Researcher: The target is a core-binding (CB) domain-containing protein from Faecalibacterium prausnitzii: MIFSKILEVRGTKMKKIQKSAVRFDSLKQDFLDDKKYSGTAEATLNGYRYDITRFLKFLSDEQLAVNEAGFKRYVIHLTDSGMTANSVNHYIRSVKVFLYWCME

The starting binder is an antibody Fv: VH: EVQLLESGGGLVQPGGSLRLSCAASGFTFSVFDMSWVRQAPGKGLEWVSTILGGSPSTYDAESVKGRFTISRDNSKNTLYLQMNSLRAEDTAVYYCAKVVPGPPGGDGGNTRYPWGQGTLVTVSS VL: QSALTQPRSVSGSPGQSVTISCTGTRSDIGDNNFVSWYQQHPGKAPKVIIYDVSNRPSGVPDRFSGSKSGNTASLTISGLQAEDEADYYCSAFEDFKILFGGGTKVTVL

This is the structural model for those sequences.
């Protein structure tokens, strides 16, 4: 539901910035700073940094753009690795929060 | 109890091959990134390779890229290092280690970052 | 050659404090909260004593503390004891690469 809406909107927006992996590294740091300012615990921030960096690196290594298609490829990749649904959700939760934040 | 146990080290000639194994227990192996770190006699720690949890994505140090291949079998809770084209400079104790923080809510800030006891690889004529 | 710079050795008398520096760049130490410290006694595997810059795992005495300022992380051992004589390594996590310092030998006089 919200996942589908996020992918649809982000797909349209991300098409313009798909060539700028370096720009998303900068946005990652801005996101972490914003969450720290809002009082997010350090352990949670470390997890965000790890999960988002993992996602961005996967896209870069697979030569995929940061868009709806790229995110779907990441989710499929995690699922095909044999992870449980709970484990996949752990890895993508931070990524969804980050991508939604980028649209604001 | 969290444990890592390496095996497969030994004496090998230059140009030879070895496969190291690391048996893991006491944690949810499949969700965590795992690394090999080595230490040559009398020297410091050197990162060798990392494999991501739940993913075939791997990252290798330049000194071993193209020669060493990290892999994992999540059904057996086992990490591997295939070492080919071995050189004298690869002589070291090889440690299996969980050195990267896990996902949020996984091992949190209160979890150990275990290292195995190491397995010695000697590359000599 | 190590990516992070540590002093080769430091020494102190029992009960004193010693501090080990670990200097890198903005991209590895400065912006990174995944700085860790490892203790290694002769013939033993390394053991983590500080993670995420300043956190102690269970069982590590509170005389070990970590901090960072700018591109330099620091490990401080207060109330130095004989068993603290060991090699100490810092590490940082940068884009799935693990960077280690060259190691510092702590000698208890």
């Amino acid at each position: 539901m919200i996942f589908s809406k996020i992918l649809e909107v982000r797909g349209t927006k991300m098409k313009k910035i798909q060539k700028s992996a370096v720009r998303f590294d900068s946005l990652k740091q801005d996101f972490l700073d914003d969450k720290k300012y809002s009082g997010t615990a350090e352990a949670t921030l470390n997890g965000y940094r790890y999960d988002i960096t993992r996602f961005l690196k996967f896209l870069s290594d697979e030569q995929l753009a940061v868009n709806e298609a790229g995110f779907k490829r990441y989710v499929i990749h995690l699922t095909d690795s044999g992870m449980t649904a709970n484990s996949v959700n752990h890895y993508i939760r931070s990524v969804k929060v980050f991508l939604y934040w980028c649209m604001e | 109890e969290v444990q890592l146990l390496e095996s497969g080290g030994g004496l090998v000639q230059p140009g030879g091959s070895l496969r190291l194994s690391c048996a893991a227990s006491g944690f949810t192996f499949s969700v965590f990134d795992m690394s090999w770190v080595r230490q040559a006699p009398g020297k410091g720690l050197e990162w060798v390779s990392t494999i991501l949890g739940g993913s075939p994505s791997t990252y290798d140090a330049e000194s071993v890229k193209g020669r060493f291949t990290i892999s994992r079998d999540n059904s057996k809770n086992t990490l591997y290092l295939q070492m080919n084209s071995l050189r004298a400079e690869d002589t070291a104790v090889y440690y299996c280690a969980k050195v990267v923080p896990g996902p949020p809510g996984g091992d949190g800030g209160n979890t150990r970052y275990p290292w195995g006891q190491g397995t010695l690889v000697t590359v000599s004529s | 050659q190590s990516a992070l710079t540590q002093p080769r050795s430091v020494s102190g008398s029992p009960g004193q404090s010693v501090t080990i520096s670990c200097t890198g760049t903005r991209s590895d130490i400065g912006d990174n909260n995944f700085v860790s410290w490892y203790q290694q006694h002769p013939g033993k595997a390394p053991k983590v004593i500080i993670y995420d810059v300043s956190n102690r795992p269970s069982g590590v005495p509170d005389r070990f503390s970590g901090s960072k300022s700018g591109n330099t992380a620091s490990l401080t051992i207060s109330g130095l004891q004989a068993e603290d004589e060991a090699d100490y390594y810092c590490s940082a996590f940068e884009d799935f690469k693990i960077l280690f310092g060259g190691g510092t030998k702590v000698t208890v006089l």

What is the site like?

Modeller: It is mostly helical, with a short loop, and mixes charged, polar and aromatic side chains. Numbering runs sequentially along each chain, and binder residues are marked heavy or light. Structures and outcomes alike are computed, with every effect resting on a model's assessment of the interface rather than a measurement.

Researcher: The first round pairs heavy D33L in CDR-H1 with light F93L in CDR-L3. The starting design has no reliable pose, so their contacts are unknown. Does the pair weaken binding?

Modeller: Yes, it is predicted to. The pose stays uncertain, so nothing structural explains the loss. The start remains the running best.

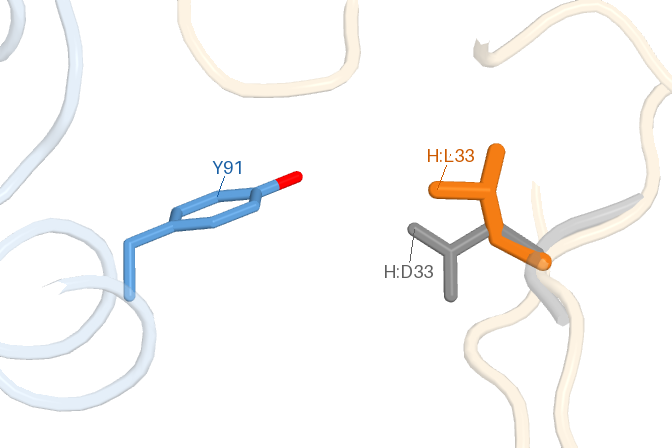
Heavy D33L near target Y91, with the old side chain gray, the new one orange and target residues blue. These views use one predicted model apiece and draw its polar contacts as dashes; the description keeps to bonds found in a majority of the models.

Researcher: Does heavy D33V alone, with the aspartate's contacts still unknown, impair binding?

Modeller: Yes, predicted binding is impaired, again without a dependable pose. Both hydrophobic replacements remove a carboxylate, which may be useful here. The aspartate stays.

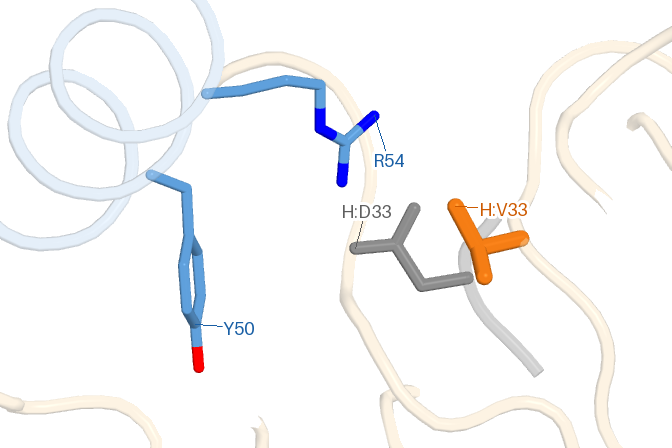
Heavy D33V beside target Y50 and R54.

Researcher: Next come heavy G108K in CDR-H3 and light F34Y in CDR-L1, neither with known contacts. Is that bad news for binding?

Modeller: No, the prediction is good news, and the pair becomes the running best. A pose emerges in which light Y34 rests against target N46, while heavy K108 has no lasting partner. Tyrosine may suit that polar neighbour, but neither replacement can be credited separately.

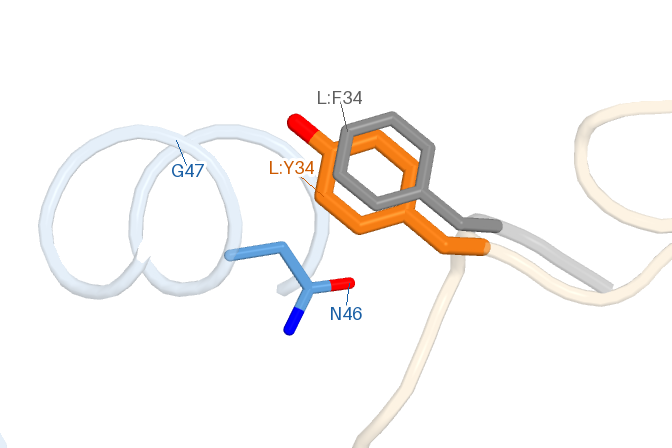
Light F34Y beside target N46 and G47.

Researcher: Light D95 in CDR-L3 just grazes target K28, R49 and T53. What happens to binding with light D95S?

Modeller: Predicted binding decreases and the pose becomes uncertain, so serine is dropped. A negative charge near lysine and arginine may help even without close contact.

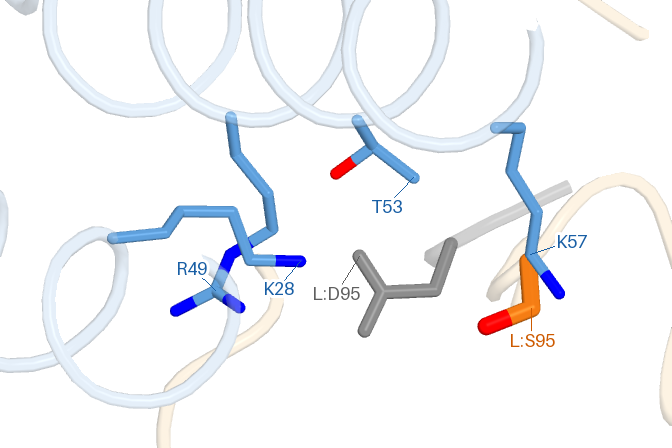
Light D95S with target K28, R49, T53 and K57.

Researcher: Heavy V31 in CDR-H1 lies against target M83. Does heavy V31D weaken binding?

Modeller: No, it greatly strengthens predicted binding and becomes the running best. The aspartate packs against target T84 and hydrogen-bonds to its backbone, its side chain and target S87. Heavy S30 also gains a bond to the target's G82 backbone, and light N33 meets target E42. A carboxylate can accept hydrogen bonds where valine's side chain cannot, which probably anchors the loop.

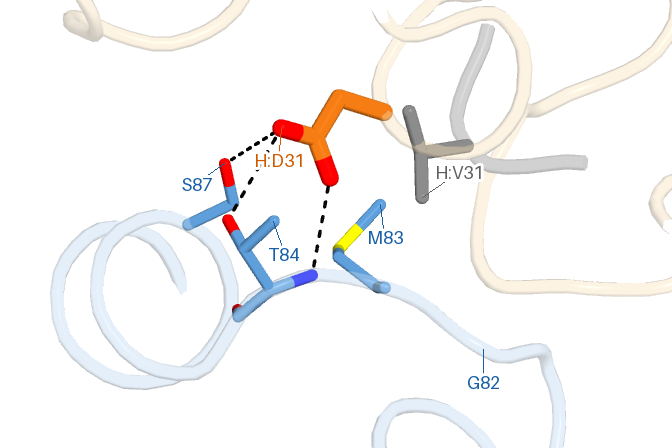
Heavy V31D with target G82, M83, T84 and S87.

Researcher: Light D95 now only brushes target R49. Does light D95N impair binding?

Modeller: Yes, modelled binding is impaired, and the aspartate stays. Asparagine merely skims target T53. It keeps the shape but loses the charge, so, as with serine, weaker electrostatic attraction is the likely cause.

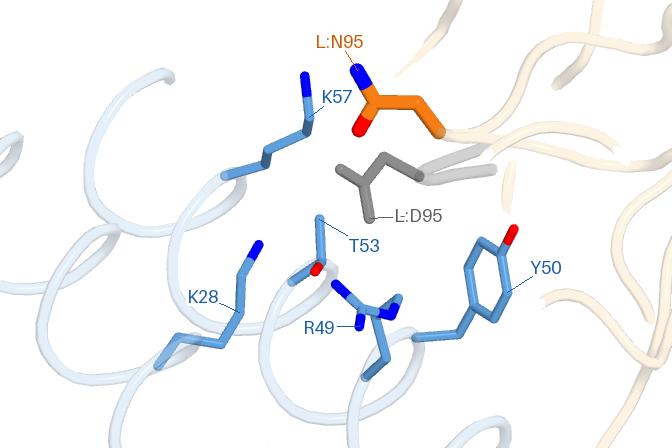
Light D95N with target R49, T53 and their neighbours.

Researcher: Heavy D31 bonds to target T84 and S87, while light I98 in CDR-L3 has no stable contact. Is heavy D31I with light I98A bad news?

Modeller: Yes, very bad news in the prediction, and neither is kept. No reliable pose remains. Isoleucine cannot supply the aspartate's hydrogen bonds, a likely cause, though the light replacement may contribute.

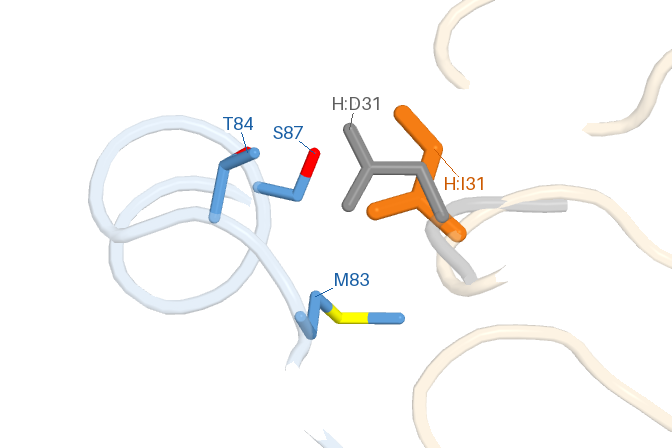
Heavy D31I with target M83, T84 and S87.

Researcher: Heavy P103 in CDR-H3 sits against target S87 and Y91. What happens with heavy P103Y?

Modeller: Predicted binding decreases sharply, so proline stays. Tyrosine packs against target H90 and Y91 but leaves S87. Proline's compact ring and restricted backbone probably fit this spot better than a large aromatic group.

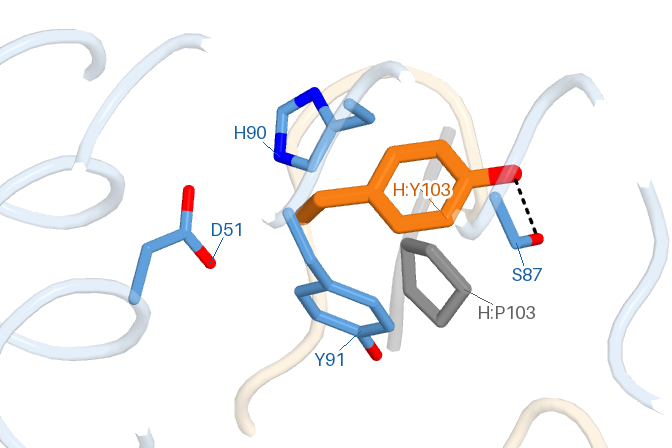
Heavy P103Y with target D51, S87, H90 and Y91.

Researcher: Heavy D33 hydrogen-bonds to target Y50 and forms a salt bridge with target R54. Light F93 lies against that same Y50. Does heavy D33E with light F93Y weaken binding?

Modeller: Yes, by a large predicted margin, and both are dropped. The salt bridge and aromatic packing survive, but the bond to Y50 goes, as does heavy D31's packing against target T84. Glutamate's extra length may misplace the carboxylate, although the tyrosine could share the blame.

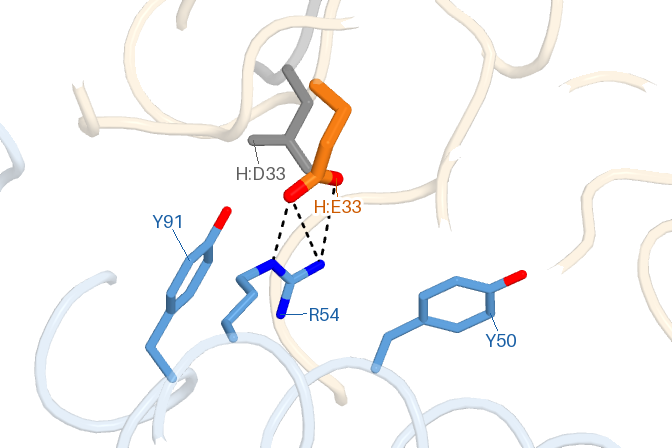
Heavy D33E with target Y50, R54 and Y91.

Researcher: Heavy G53 in CDR-H2 grazes target R54, S81 and M83. Light R26 in CDR-L1 is near the like charge of target K36. Does heavy G53A with light R26K impair binding?

Modeller: No, it improves predicted binding, and the pair becomes the running best. The backbone of heavy A53 hydrogen-bonds to target R54, while light K26 still faces a like charge. Alanine may steady the loop by limiting its flexibility, but its effect is not isolated.

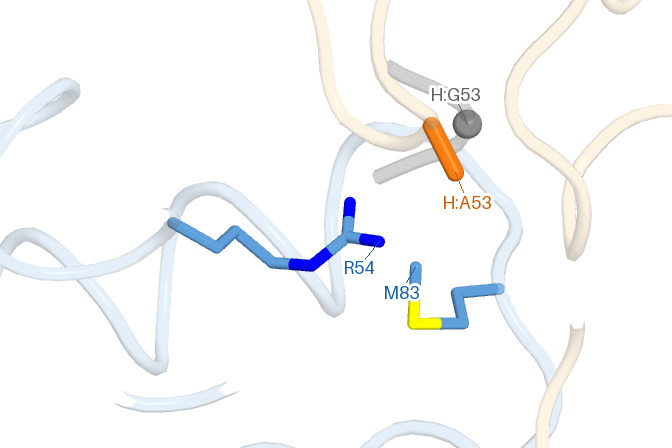
Heavy G53A with target R54 and M83.

Researcher: Heavy P103 now touches target S87, H90 and Y91, and light I98 still has no steady partner. Is heavy P103G with light I98A bad news?

Modeller: Yes, the predicted loss is large, and the running best stands. Neither new residue holds a contact. Glycine, like tyrosine, gives up proline's shape and rigidity, which may explain it. However, light I98A features in both this loss and an earlier one, so it cannot be cleared.

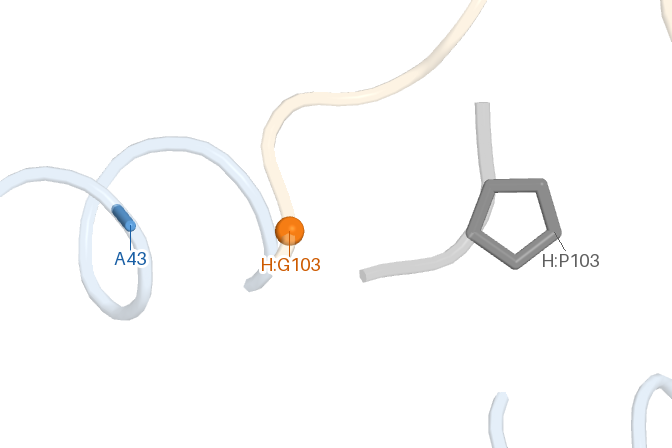
Heavy P103G, shown with target A43.

Researcher: Light D31 in CDR-L1 forms a salt bridge with target K36 and a backbone hydrogen bond to target N46. What happens with light D31Y?

Modeller: Binding is expected to decrease, so it is not kept. Tyrosine only brushes target E42 and N46, and the salt bridge from framework light K68 to target E42 also disappears. Heavy D31 gains a backbone bond to target Y91, apparently too little to offset the lost charge pairs.

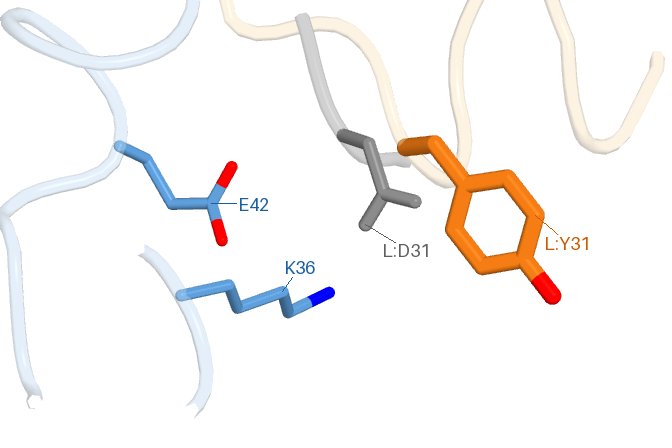
Light D31Y with target K36 and E42.

Researcher: Take light D31R at that same salt-bridging position, together with light Y34N, where tyrosine rests on target N46. Does that weaken binding?

Modeller: Yes, in the prediction, and both are dropped. Arginine puts a positive charge beside target K36, and light N34 packs against target Y50. Heavy D31 again gains the bond to target Y91, but light K68's salt bridge and heavy A53's backbone bond are lost. Both replacements of light D31 suggest that acid suits this spot, though asparagine may matter too.

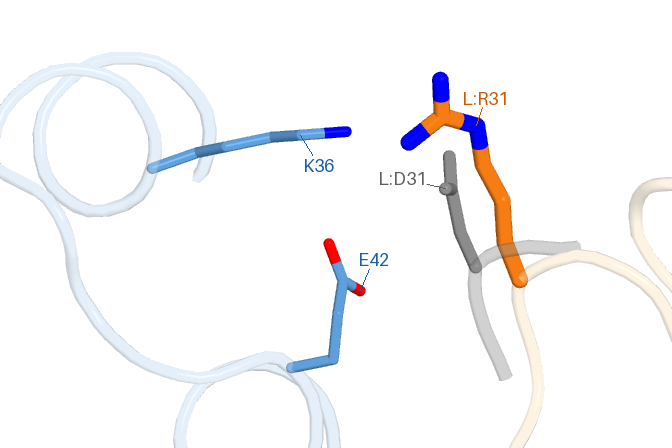
Light D31R with target K36 and E42.

Researcher: Heavy D31 holds target T84 and S87, and heavy S55 in CDR-H2 bonds through its backbone to target H77. Does heavy D31H with heavy S55N impair binding?

Modeller: Yes, predicted binding is severely impaired, with no trustworthy pose, so neither is kept. Histidine is polar but bulkier and lacks the negative charge. Alongside valine and isoleucine, it suggests a specific need for aspartate, though heavy S55N is not tested separately.

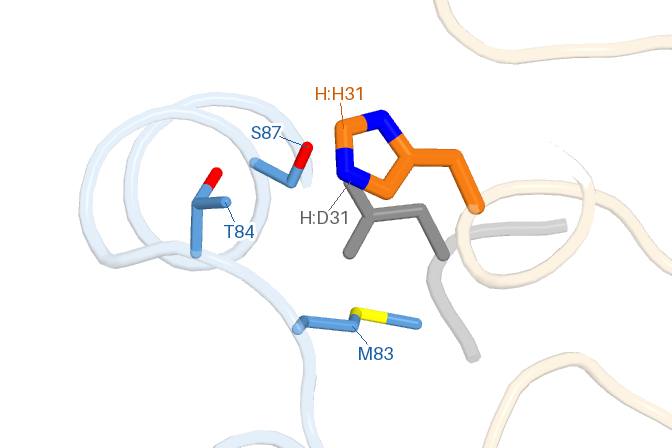
Heavy D31H with target M83, T84 and S87.

Researcher: Heavy G109 and N110 in CDR-H3 have no lasting contacts. Is heavy G109K with heavy N110T bad news?

Modeller: No, neither good nor bad: predicted binding is about the same, and the running best is unchanged. The new residues find no steady partners either, probably because this stretch lies away from the target.

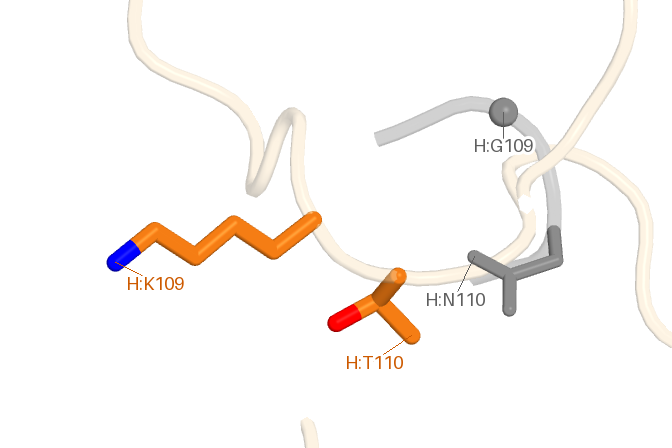
Heavy G109K and N110T, with no target residue near enough to draw.

Researcher: Heavy D33 engages target Y50 and R54, and heavy L52 in CDR-H2 lies against that arginine. What happens with heavy D33E and heavy L52R?

Modeller: Modelled binding decreases steeply and no reliable pose remains, so both are dropped. The new arginine could repel target R54, and glutamate may again be too long. Their shares cannot be separated.

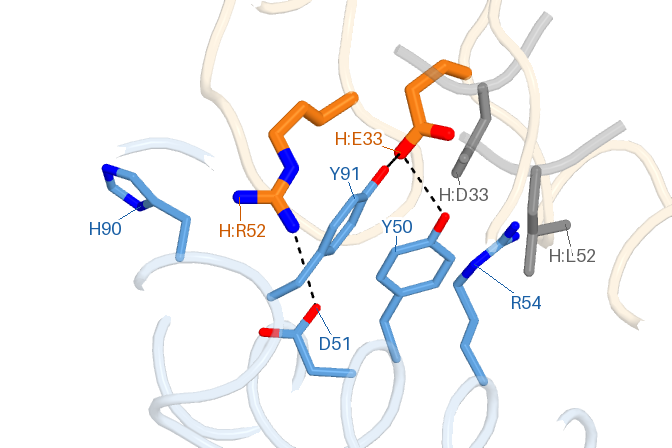
Heavy D33E and L52R with target Y50, D51, R54, H90 and Y91.

Researcher: Heavy G54 in CDR-H2 makes a backbone hydrogen bond to target H77, and light F93 contacts target Y50. Does heavy G54D with light F93Y weaken binding?

Modeller: Yes, it is predicted to, and neither is kept. The aspartate retains the backbone bond, adds a salt bridge to target R54 and another bond to H77, and packs against target H77 and L78. Light Y93 keeps its packing and adds a backbone bond to target Y50. These gains do not explain the result. Heavy A53 loses its bond to target R54, so the loop may be distorted, though light F93Y could also be costly.

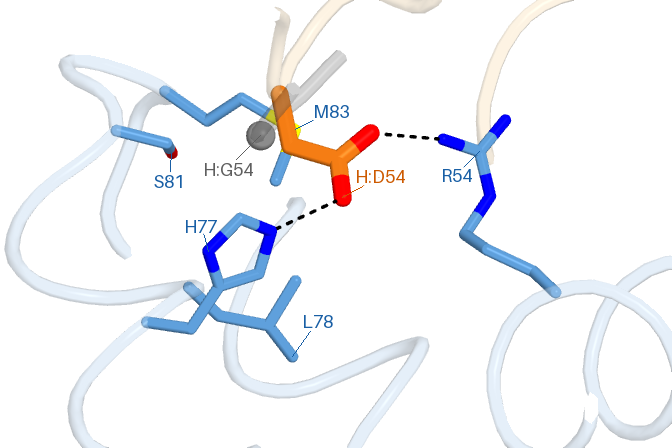
Heavy G54D with target R54, H77, L78, S81 and M83.

Researcher: Does heavy G54F alone, replacing that glycine bonded to target H77, impair binding?

Modeller: Yes, predicted binding is impaired, and glycine stays. Phenylalanine packs against target R54, F58, Y74, H77 and L78, while heavy D31 and P101 gain backbone bonds to target Y91 and R54 respectively. Yet the backbone bond to H77 goes, and so does heavy A53's bond, as with aspartate. The loop's shape may depend on glycine here.

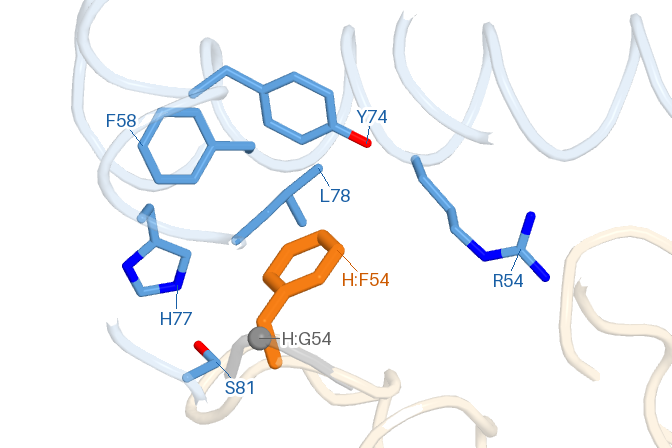
Heavy G54F with target R54, F58, Y74, H77, L78 and S81.

Researcher: Which design is best overall?

Modeller: The one carrying heavy V31D, G53A and G108K with light R26K and F34Y: VH: EVQLLESGGGLVQPGGSLRLSCAASGFTFSDFDMSWVRQAPGKGLEWVSTILAGSPSTYDAESVKGRFTISRDNSKNTLYLQMNSLRAEDTAVYYCAKVVPGPPGGDKGNTRYPWGQGTLVTVSS VL: QSALTQPRSVSGSPGQSVTISCTGTKSDIGDNNYVSWYQQHPGKAPKVIIYDVSNRPSGVPDRFSGSKSGNTASLTISGLQAEDEADYYCSAFEDFKILFGGGTKVTVL

Its predicted binding is far better than the start's, with moderate confidence in the interface.

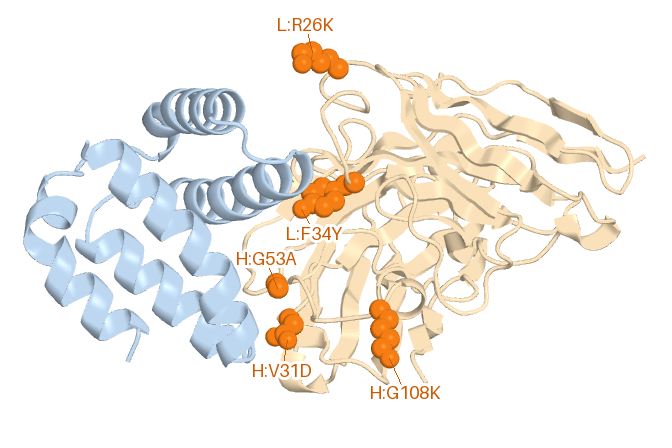
The final complex, with the target pale blue, the binder pale orange and side chains that differ from the start as orange spheres.

Researcher: What does this target want from a binder?

Modeller: The predictions favor short acidic side chains in particular places: heavy D31 at target T84 and S87, heavy D33 at target Y50 and R54, light D31 at target K36, and light D95 near target R49. Heavy V31D is the clearest single gain.

They also favor small residues at heavy positions 53 to 55, whose backbones bond to target R54 and H77, and a compact proline at heavy 103 against target S87, H90 and Y91. Heavy L52 covers target R54, light F93 and F96 offer aromatic rings to target Y50, light Y34 meets target N46, and light K68 pairs with target E42, though these are not tested individually.

The predictions argue against neutralizing or lengthening those aspartates, replacing heavy P103 or G54, and introducing positive charges beside target K36 or R54, with less certainty where replacements come in pairs. Extra contacts alone do not bring better predicted binding, especially when they displace existing backbone bonds.